# Knr4/Smi1-like protein and an antibody: reading the interface step by step

The target is a Knr4/Smi1-like domain-containing protein from Acinetobacter.

Target sequence: MDVINKIKSKLQKQNVSLNTPATWQEILAFEYKYQVKLSPILRTYFLEFNGIANRDMDDNYFTFLSLADFQLFESISSYYDKDKHLYPNCFVFSDYLVWCWGYVVQLDQLGLDGVVYHVGGSSKRKIADSFTAFLQQYLIDSNELL

Starting antibody, heavy and light variable chains, each numbered sequentially: VH: QVQLQQSGADLVRPGASVKLSCTASGFTFTNYRIHWVKQRPEQGLEWIGRILFNSGVTKYAPKFQDKATLTADTSSNTAYLQLSSLTSEDTAVYYCGRDVLIDSWGQGTTLTVSS VL: DIVMTQSQKLMSTSVGDRVSITCKASQIVHIMVAWYQQKPGQSPKPLIYLASNRHTGVPDRFTGSGSGTDFTLTINNVQSDDLADYFCLQEVLRYATFGAGTKLELK

A model of the two together, with the target as the first chain:
């Protein structure tokens, strides 16, 4: 909750435009389509922030994706075809400098705060124990996100 | 074609401040980043910091946090590097550079700090 | 801070040789590396971006390779015009940093 407000403030200071917030109906439709439950922090992320508009980047080259662009990694781009089966139930929420690499969060049916993986390298790599932890590291420009 | 035109050579006394300029032309994006780089005679390149041209958001190398101030004037497409409390260690060529991984360089401005 | 190490400060070569200049990052930088050529009295000239992509107008005898922490600039069939200082740069997240440079000279 507080971390989402801090991210919004950080991005507003950079003159970065945010997407229109998602609706509860869109959240429920997403959860039904993929048979998952979003964690409280992910629901807040989409309902209040919903990523950066126009595929723009922040001053560190991160994008943040809207619910509409929040897609199952297995179903995306052939760029990572040999490795994407290693990331079941993972959804793309961010990329760095126009897909130099990306970040996925693991979803489940319980709404747990899912593990975040770095994708676009040669192997599966855990980057944070939760989406909350990822966002906290993002706020301090942590090298742990590399 | 992007061009970066820097201000001319400057000679200043120790303890003074100086403001160097870098004027950009030949591009239509409004949110470019401008880097500043220091090179002392027969030394390597040192990254000072960078500024997002339209928003004014800056990042500095720790070494330059208290030495350098970066600003930008979008109406003139000009970025500025201000150096304070000048010493002989500030004698160098200062370059501005454009965008991700500095894909374009200005011609450099020679600054001489002499008592 | 991410340190970029160019272990060879000076390299001696002959025209026609193949030369490899290395750069090692103290932390993973993926492909966020560039290479520059600098001759005396001149601004640095961009050669390579994103580890392996040549800038427009750069001869194809210059090739960049590597990802993660280990990067190489290779100059095939060295010409006298290639005698210069060569620098790597990384730019991820918080700061950009240069390597200390490698000077390429004739034997």
């Amino acid at each position: 909750m507080d971390v989402i407000n801090k991210i919004k403030s950080k991005l507003q200071k950079q003159n970065v435009s945010l997407n229109t917030p998602a609706t509860w109906q869109e959240i429920l439709a997403f959860e039904y389509k993929y048979q998952v439950k979003l964690s409280p922090i992910l629901r807040t992320y989409f309902l209040e922030f919903n990523g950066i508009a126009n595929r723009d980047m922040d001053d560190n080259y991160f994008t943040f994706l809207s619910l509409a662009d929040f897609q199952l990694f297995e179903s995306i781009s052939s760029y990572y075809d040999k490795d994407k089966h290693l990331y079941p139930n993972c959804f793309v929420f961010s990329d760095y400098l126009v897909w130099c690499w990306g970040y996925v969060v693991q979803l489940d049916q319980l709404g747990l705060d899912g593990v975040v993986y770095h994708v676009g390298g040669s192997s599966k790599r855990k980057i944070a124990d939760s989406f909350t932890a990822f966002l906290q590291q993002y706020l301090i420009d942590s090298n742990e996100l590399l | 074609q992007v061009q970066l035109q820097q201000s001319g050579a400057d000679l200043v006394r120790p303890g003074a401040s100086v403001k160097l300029s870098c004027t950009a032309s030949g591009f239509t994006f409004t949110n470019y980043r401008i880097h500043w780089v220091k090179q002392r005679p027969e030394q390597g390149l040192e990254w000072i910091g960078r500024i997002l041209f339209n928003s004014g958001v800056t990042k500095y190398a720790p070494k330059f946090q208290d030495k350098a101030t970066l600003t930008a004037d979008t109406s003139s497409n000009t970025a500025y590097l201000q150096l304070s409390s000048l010493t002989s260690e500030d004698t160098a060529v200062y370059y501005c550079g454009r965008d991700v991984l500095i894909d374009s360089w200005g011609q450099g401005t020679t600054l001489t700090v002499s008592s | 801070d991410i340190v970029m190490t160019q272990s060879q400060k000076l390299m001696s070569t002959s025209v026609g040789d193949r030369v490899s200049i290395t750069c090692k990052a103290s932390q993973i930088v993926h492909i966020m590396v560039a290479w520059y050529q600098q001759k005396p009295g001149q601004s640095p000239k961009p050669l390579i971006y994103l580890a392996s992509n040549r800038h427009t107008g750069v001869p194809d005898r210059f090739t960049g390779s590597g990802s993660g922490t280990d990067f190489t600039l290779t100059i095939n069939n060295v010409q006298s015009d290639d005698l210069a200082d060569y620098f790597c740069l990384q730019e991820v997240l918080r700061y950009a940093t240069f390597g200390a440079g490698t000077k390429l000279e004739l034997k």

Every structure and every binding outcome here is computed, not measured: a predicted rating of the interface stands behind each verdict.

## Heavy-chain CDR-H2

Step 1 makes the substitution Lys59 to Thr in the heavy chain. Lys59 hydrogen-bonds to target Asn60 and forms a salt bridge with target Asp141. Judge the Lys59 to Thr variant: does binding to the target drop?

Prediction: No, it is expected to hold steady. Thr59 makes only slight contact with target Asp59, while heavy-chain Arg50 gains a hydrogen bond to target Asn60. That new bond may offset the lost charge pairing. With no gain, the starting design remains the best design so far.

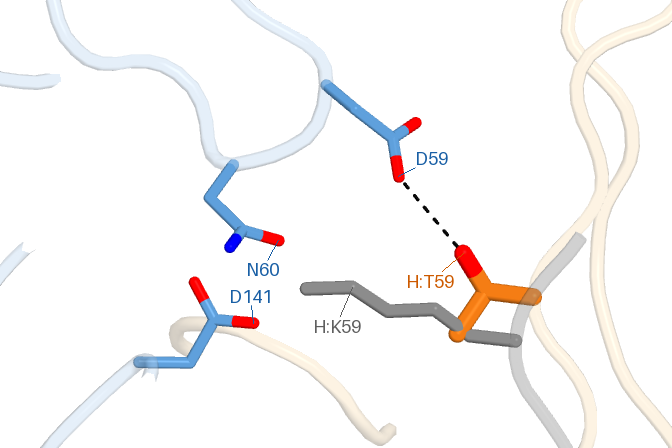
Heavy-chain Lys59 to Thr near target Asp59, Asn60 and Asp141, with the old side chain gray, the new one orange and the target's residues blue. Dashes in these pictures mark polar contacts in a single prediction; the text counts only contacts that most of the models share.

## Light-chain CDR-L3 and CDR-L1

Step 2 changes light-chain Leu93 to Arg, in CDR-L3. Leu93 packs against target Phe62 and Leu146, and its backbone hydrogen-bonds to target Tyr96. Does Leu93 to Arg make this binder stickier to the target?

Prediction: No, it is modelled as far less sticky. The position of Arg93 is too uncertain to read new contacts. A likely reason is that a charged side chain suits these apolar neighbors poorly. The starting design stays in the lead.

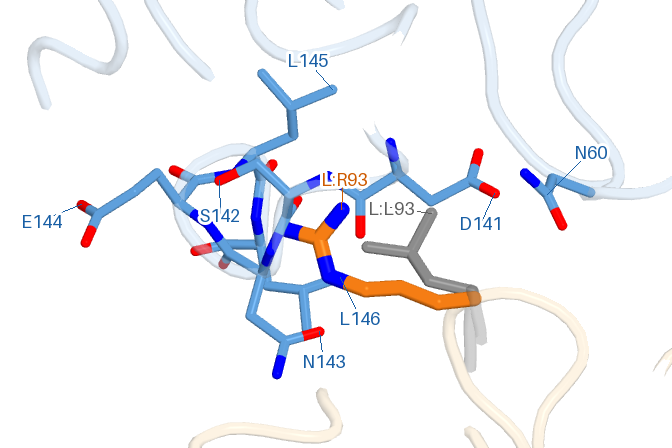
Light-chain Leu93 to Arg, laid onto the earlier design's pose, with target residues including Asn60, Asp141 and Leu146.

Step 3 changes light-chain His30 to Thr, in CDR-L1. His30 packs on target Trp101, His118 and Leu146, and hydrogen-bonds to His118. Can the His30 to Thr variant out-bind the best design so far?

Prediction: No, it is expected to fall far short. Thr30 has no dependable placement in the model. Thr is smaller and lacks an aromatic ring, so it probably fills this partly aromatic site less well. The substitution is dropped.

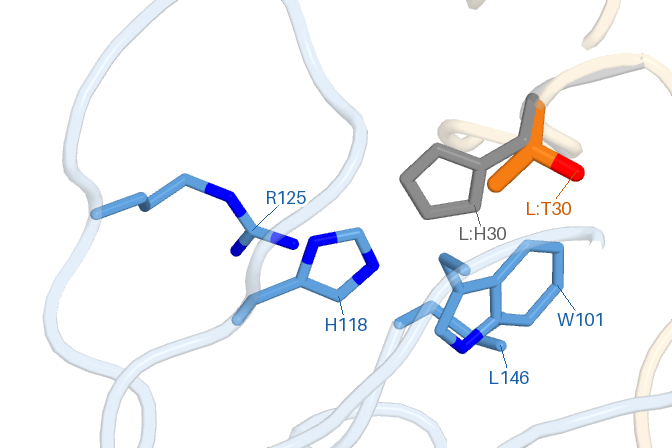
Light-chain His30 to Thr, laid onto the earlier design's pose, with target Trp101, His118, Arg125 and Leu146.

Step 4 pairs two light-chain substitutions, Ile28 to Leu in CDR-L1 and Arg94 to Tyr in CDR-L3. Ile28 packs on target Leu146; Arg94 lies against target Asp141. With respect to the target, does this variant bind more tightly than the best design so far?

Prediction: No; binding is predicted to be weaker. Neither new side chain is modelled clearly enough to describe its contacts. Losing a positive charge beside Asp141 may contribute, but the pair cannot be untangled. The starting design is kept.

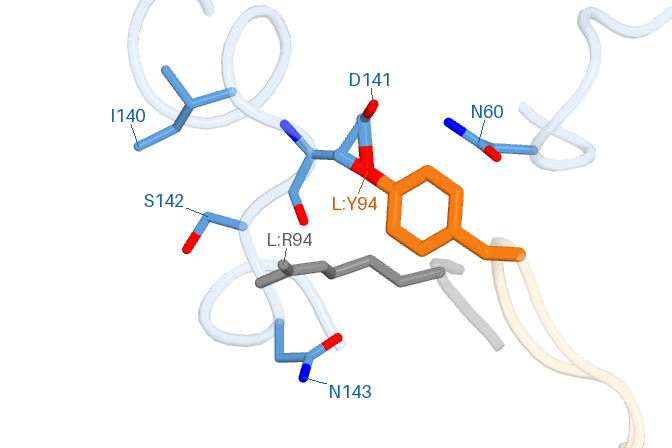
Light-chain Arg94 to Tyr near target Asn60, Ile140, Asp141, Ser142 and Asn143.

Step 5 combines light-chain His30 to Tyr and Glu91 to Asp. His30 has the contacts described in step 3; Glu91, in CDR-L3, packs on target Tyr61 and hydrogen-bonds to it. Judge the His30 to Tyr, Glu91 to Asp variant: does binding to the target drop?

Prediction: Yes, it is expected to drop. The model leaves both replacements poorly resolved. Tyr keeps an aromatic ring but is larger than His, while Asp is shorter than Glu; either change could disturb the fit. Neither goes forward.

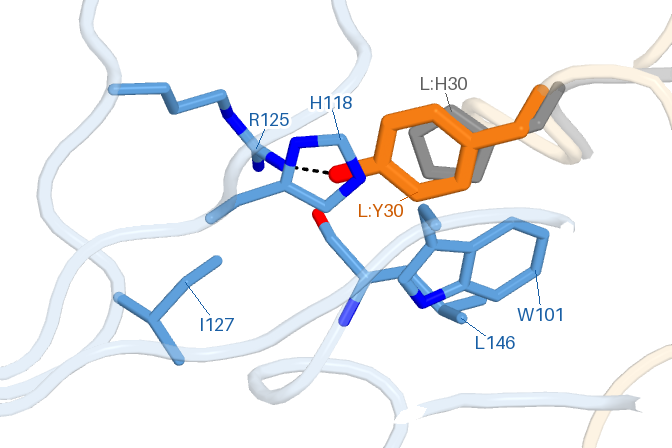
Light-chain His30 to Tyr with target Trp101, His118, Arg125, Ile127 and Leu146.

Step 6 combines light-chain Glu91 to Met and Leu93 to Thr. Glu91 bonds to and packs on target Tyr61; Leu93 packs on target Phe62 and Leu146, with its backbone bonded to Tyr96. Does this double substitution make the binder stickier to the target?

Prediction: No, it is computed to be far less sticky. No trustworthy contacts can be assigned to Met91 or Thr93. Met cannot replace Glu's charged, polar group, and Thr offers less apolar surface than Leu, but the share of each is unknown. The starting design still leads.

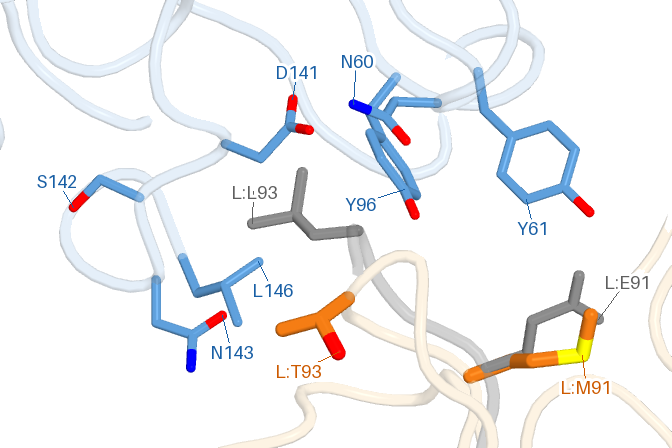
Light-chain Leu93 to Thr and Glu91 to Met, laid onto the earlier design's pose, with target residues including Asn60, Tyr61, Tyr96 and Leu146.

Step 7 changes light-chain Val92 to Met, in CDR-L3. Val92 packs on target Leu146. Can the Val92 to Met variant out-bind the best design so far?

Prediction: No, it is modelled as falling far short. Where Met92 settles is unclear. Both residues are apolar, so the longer Met side chain may simply fit badly. Val92 stays.

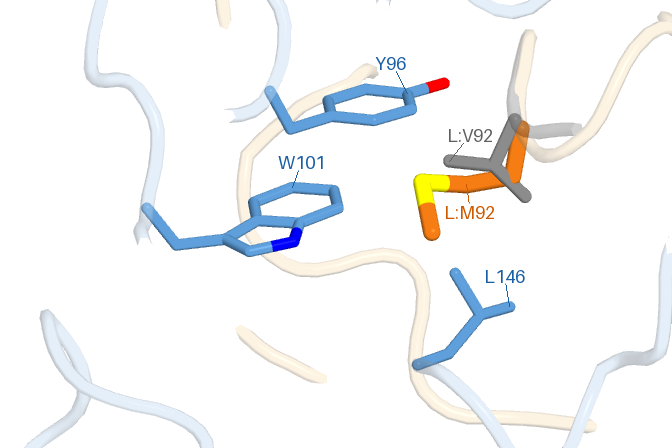
Light-chain Val92 to Met, laid onto the earlier design's pose, with target Tyr96, Trp101 and Leu146.

## CDR-H2, CDR-L1 and CDR-H1 in turn

Step 8 changes heavy-chain Val57 to Leu, in CDR-H2. Val57 packs on target Gln14. With respect to the target, does the Val57 to Leu variant bind more tightly than the best design so far?

Prediction: No, binding is expected to be essentially unchanged. Leu57 still packs on Gln14, and one modest apolar side chain seems to serve as well as another here. The starting design remains the reference.

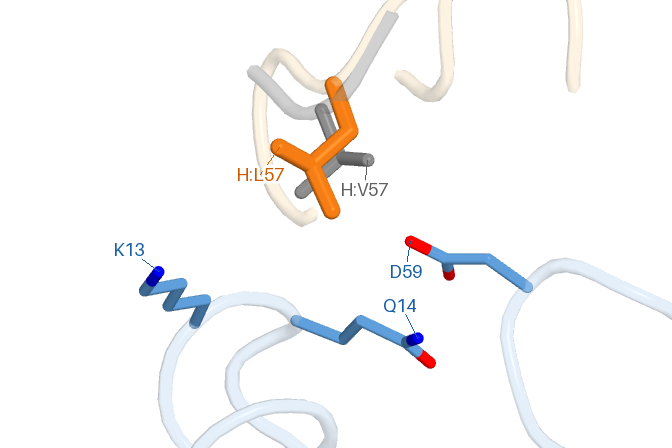
Heavy-chain Val57 to Leu near target Lys13, Gln14 and Asp59.

Step 9 changes light-chain Ile28 to Tyr, in CDR-L1. Ile28 packs on target Leu146. Judge the Ile28 to Tyr variant: does binding to the target drop?

Prediction: Yes, it is predicted to drop sharply. Tyr28 cannot be placed with confidence. Its larger, more polar side chain is probably a poorer partner for Leu146. Ile28 is retained.

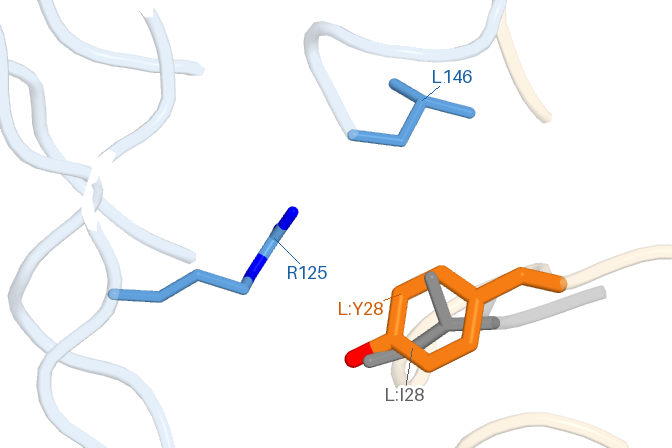
Light-chain Ile28 to Tyr with target Arg125 and Leu146.

Step 10 changes heavy-chain Arg33 to Tyr, in CDR-H1. Arg33 hydrogen-bonds to the backbone of target Asp59 and to target Tyr61, and also packs on Tyr61. Does Arg33 to Tyr make this binder stickier to the target?

Prediction: No, it is expected to be far less sticky. The contacts of Tyr33 remain unsettled. The variant gives up a positive charge near the acidic pair Asp58 and Asp59, which may be costly. The starting design holds its place.

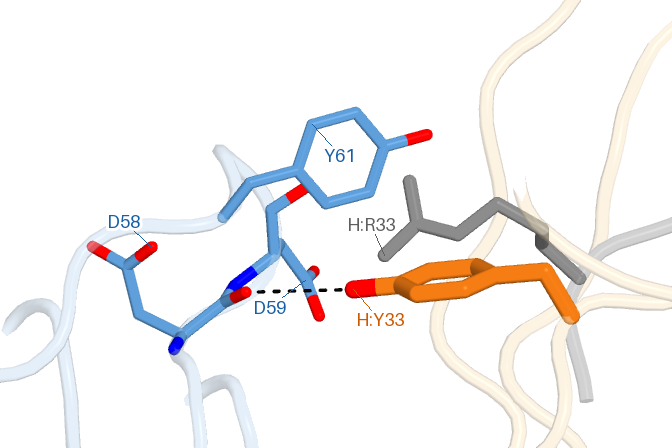
Heavy-chain Arg33 to Tyr near target Asp58, Asp59 and Tyr61.

## CDR-H2 and CDR-L3

Step 11 joins heavy-chain Ser55 to Ala, in CDR-H2, with light-chain Glu91 to His, in CDR-L3. Ser55 packs on target Gln14 and Asn15; Glu91 bonds to and packs on target Tyr61. Can this variant out-bind the best design so far?

Prediction: No, it is computed to fall far short. Neither replacement has a reliable modelled position. His differs from Glu in both shape and charge, but this step alone cannot assign blame. Both substitutions are set aside.

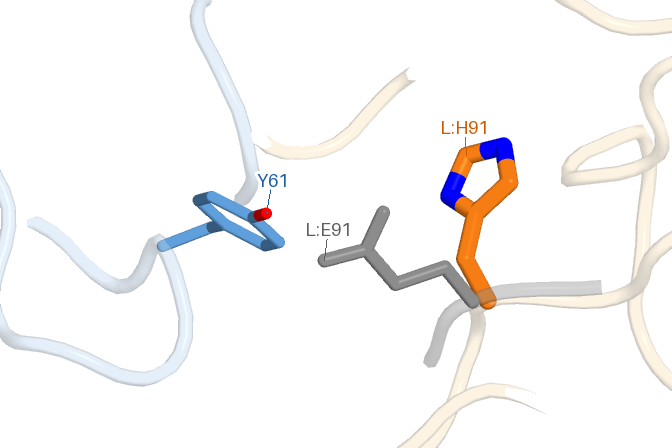
Light-chain Glu91 to His, laid onto the earlier design's pose, with target Tyr61.

Step 12 makes heavy-chain Ser55 to Ala alone, again replacing a residue that packs on target Gln14 and Asn15. With respect to the target, does the Ser55 to Ala variant bind more tightly than the best design so far?

Prediction: Yes, it is expected to bind much more tightly. Ala55 keeps both contacts. Heavy-chain Arg33 gains a hydrogen bond to the backbone of target Asp58 and packs on Asp59, but loses its bond to Tyr61; heavy-chain Leu52 now packs on Gln14. These shifts do not fully explain so large a gain. Comparison with step 11 does implicate Glu91 to His in that step's poor result. Ser55 to Ala is carried forward in the new best design so far.

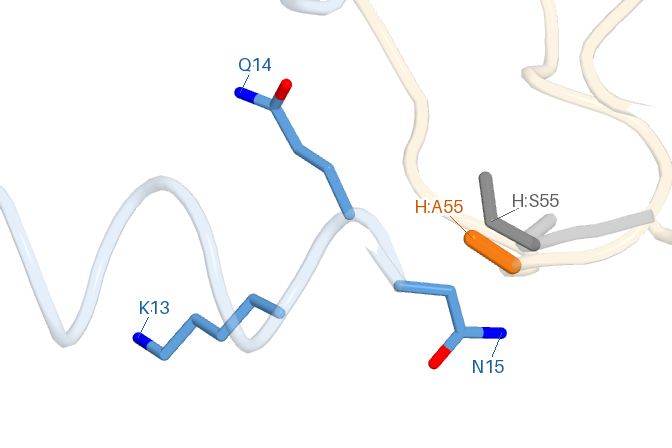
Heavy-chain Ser55 to Ala near target Lys13, Gln14 and Asn15.

Step 13 adds two heavy-chain substitutions in CDR-H2, Asn54 to Ser and Lys59 to Arg. Asn54's backbone hydrogen-bonds to target Asn15; Lys59 bonds to target Asn60 and pairs with Asp141. Judge this variant: does binding to the target drop?

Prediction: No, it is expected to climb. Ser54 has only faint contact with Asn15. Arg59 forms salt bridges with target Asp59 and Asp141 and packs on Asn60, though it sits near the like charge of target Lys10. Light-chain Leu93 gains a backbone hydrogen bond to Asn60. The added charge pairing probably helps, but the two substitutions are not separated. Both are carried forward in the new best design so far.

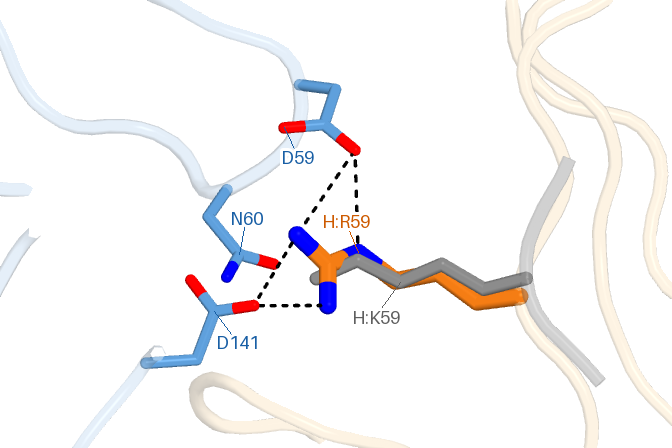
Heavy-chain Lys59 to Arg near target Asp59, Asn60 and Asp141.

Step 14 combines heavy-chain Ser54 to Leu with light-chain Leu93 to Thr. Ser54 lightly touches target Asn15; Leu93 packs on target Phe62 and Leu146, while its backbone bonds to Asn60 and Tyr96. Does this double substitution make the binder stickier to the target?

Prediction: No, it is modelled as far less sticky. Both new side chains are left without a clear position. Thr's smaller apolar surface may weaken the Leu93 site, but Leu54 could also contribute. The step 13 design is kept.

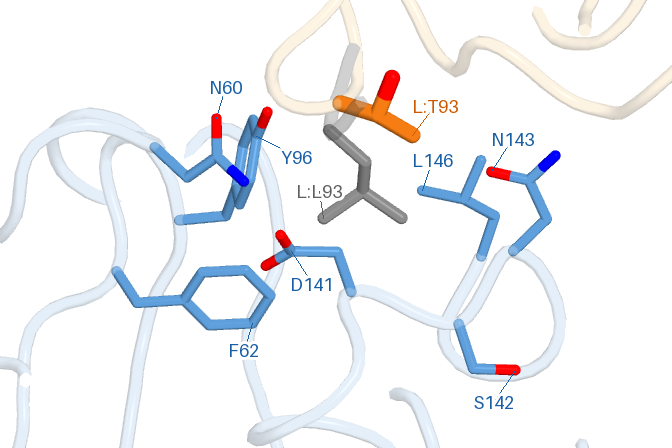
Light-chain Leu93 to Thr, laid onto the earlier design's pose, with target residues including Asn60, Phe62, Tyr96 and Leu146.

## The final design

The overall best is the step 13 design, with heavy-chain Ser54, Ala55 and Arg59 and an unchanged light chain. It is predicted to bind far better than the start, with moderate confidence in its modelled interface.

Final antibody, heavy and light variable chains: VH: QVQLQQSGADLVRPGASVKLSCTASGFTFTNYRIHWVKQRPEQGLEWIGRILFSAGVTRYAPKFQDKATLTADTSSNTAYLQLSSLTSEDTAVYYCGRDVLIDSWGQGTTLTVSS VL: DIVMTQSQKLMSTSVGDRVSITCKASQIVHIMVAWYQQKPGQSPKPLIYLASNRHTGVPDRFTGSGSGTDFTLTINNVQSDDLADYFCLQEVLRYATFGAGTKLELK

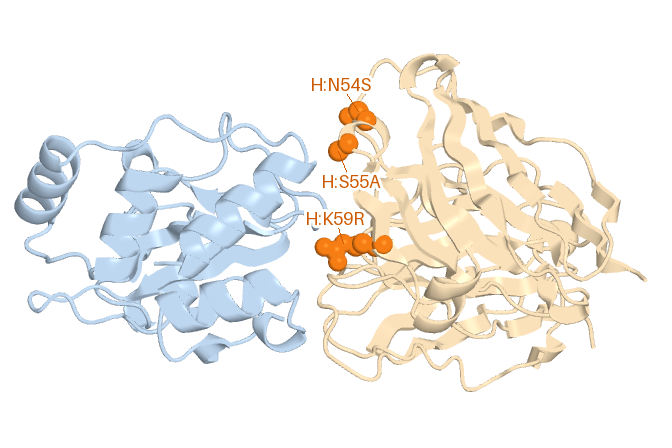
The whole final complex, with the target pale blue, the binder pale orange and the side chains that differ from the start shown as orange spheres.

## What this target wants from a binder

The predictions favor a snug, largely apolar light-chain surface around target Leu146. Ile28, Val92 and Leu93 serve it best among the residues tried: Tyr at 28, Met at 92 and Arg at 93 are each predicted to be harmful alone. Thr at 93 appears only in losing pairs, so its own cost is less certain. At light-chain position 30, His is favored beside target Trp101 and His118; Thr is a poor substitute, and Tyr is doubtful because it was tried only with another change.

Light-chain Glu91 is best kept facing target Tyr61. His is disfavored there, while Asp and Met remain suspects from paired tests. Arg94 near target Asp141 also looks worth keeping, though less firmly.

On the heavy chain, the predictions favor Arg at 33 beside target Asp58 and Asp59, and small Ala at 55 against Gln14. Position 57 accepts Val or Leu. Position 59 tolerates Thr, but Arg, which can pair with Asp59 and Asp141, is part of the best design; its separate benefit, like that of Ser54, is unproven. Above all, avoid bulky or charged replacements in the apolar light-chain contacts, and avoid giving up Arg33.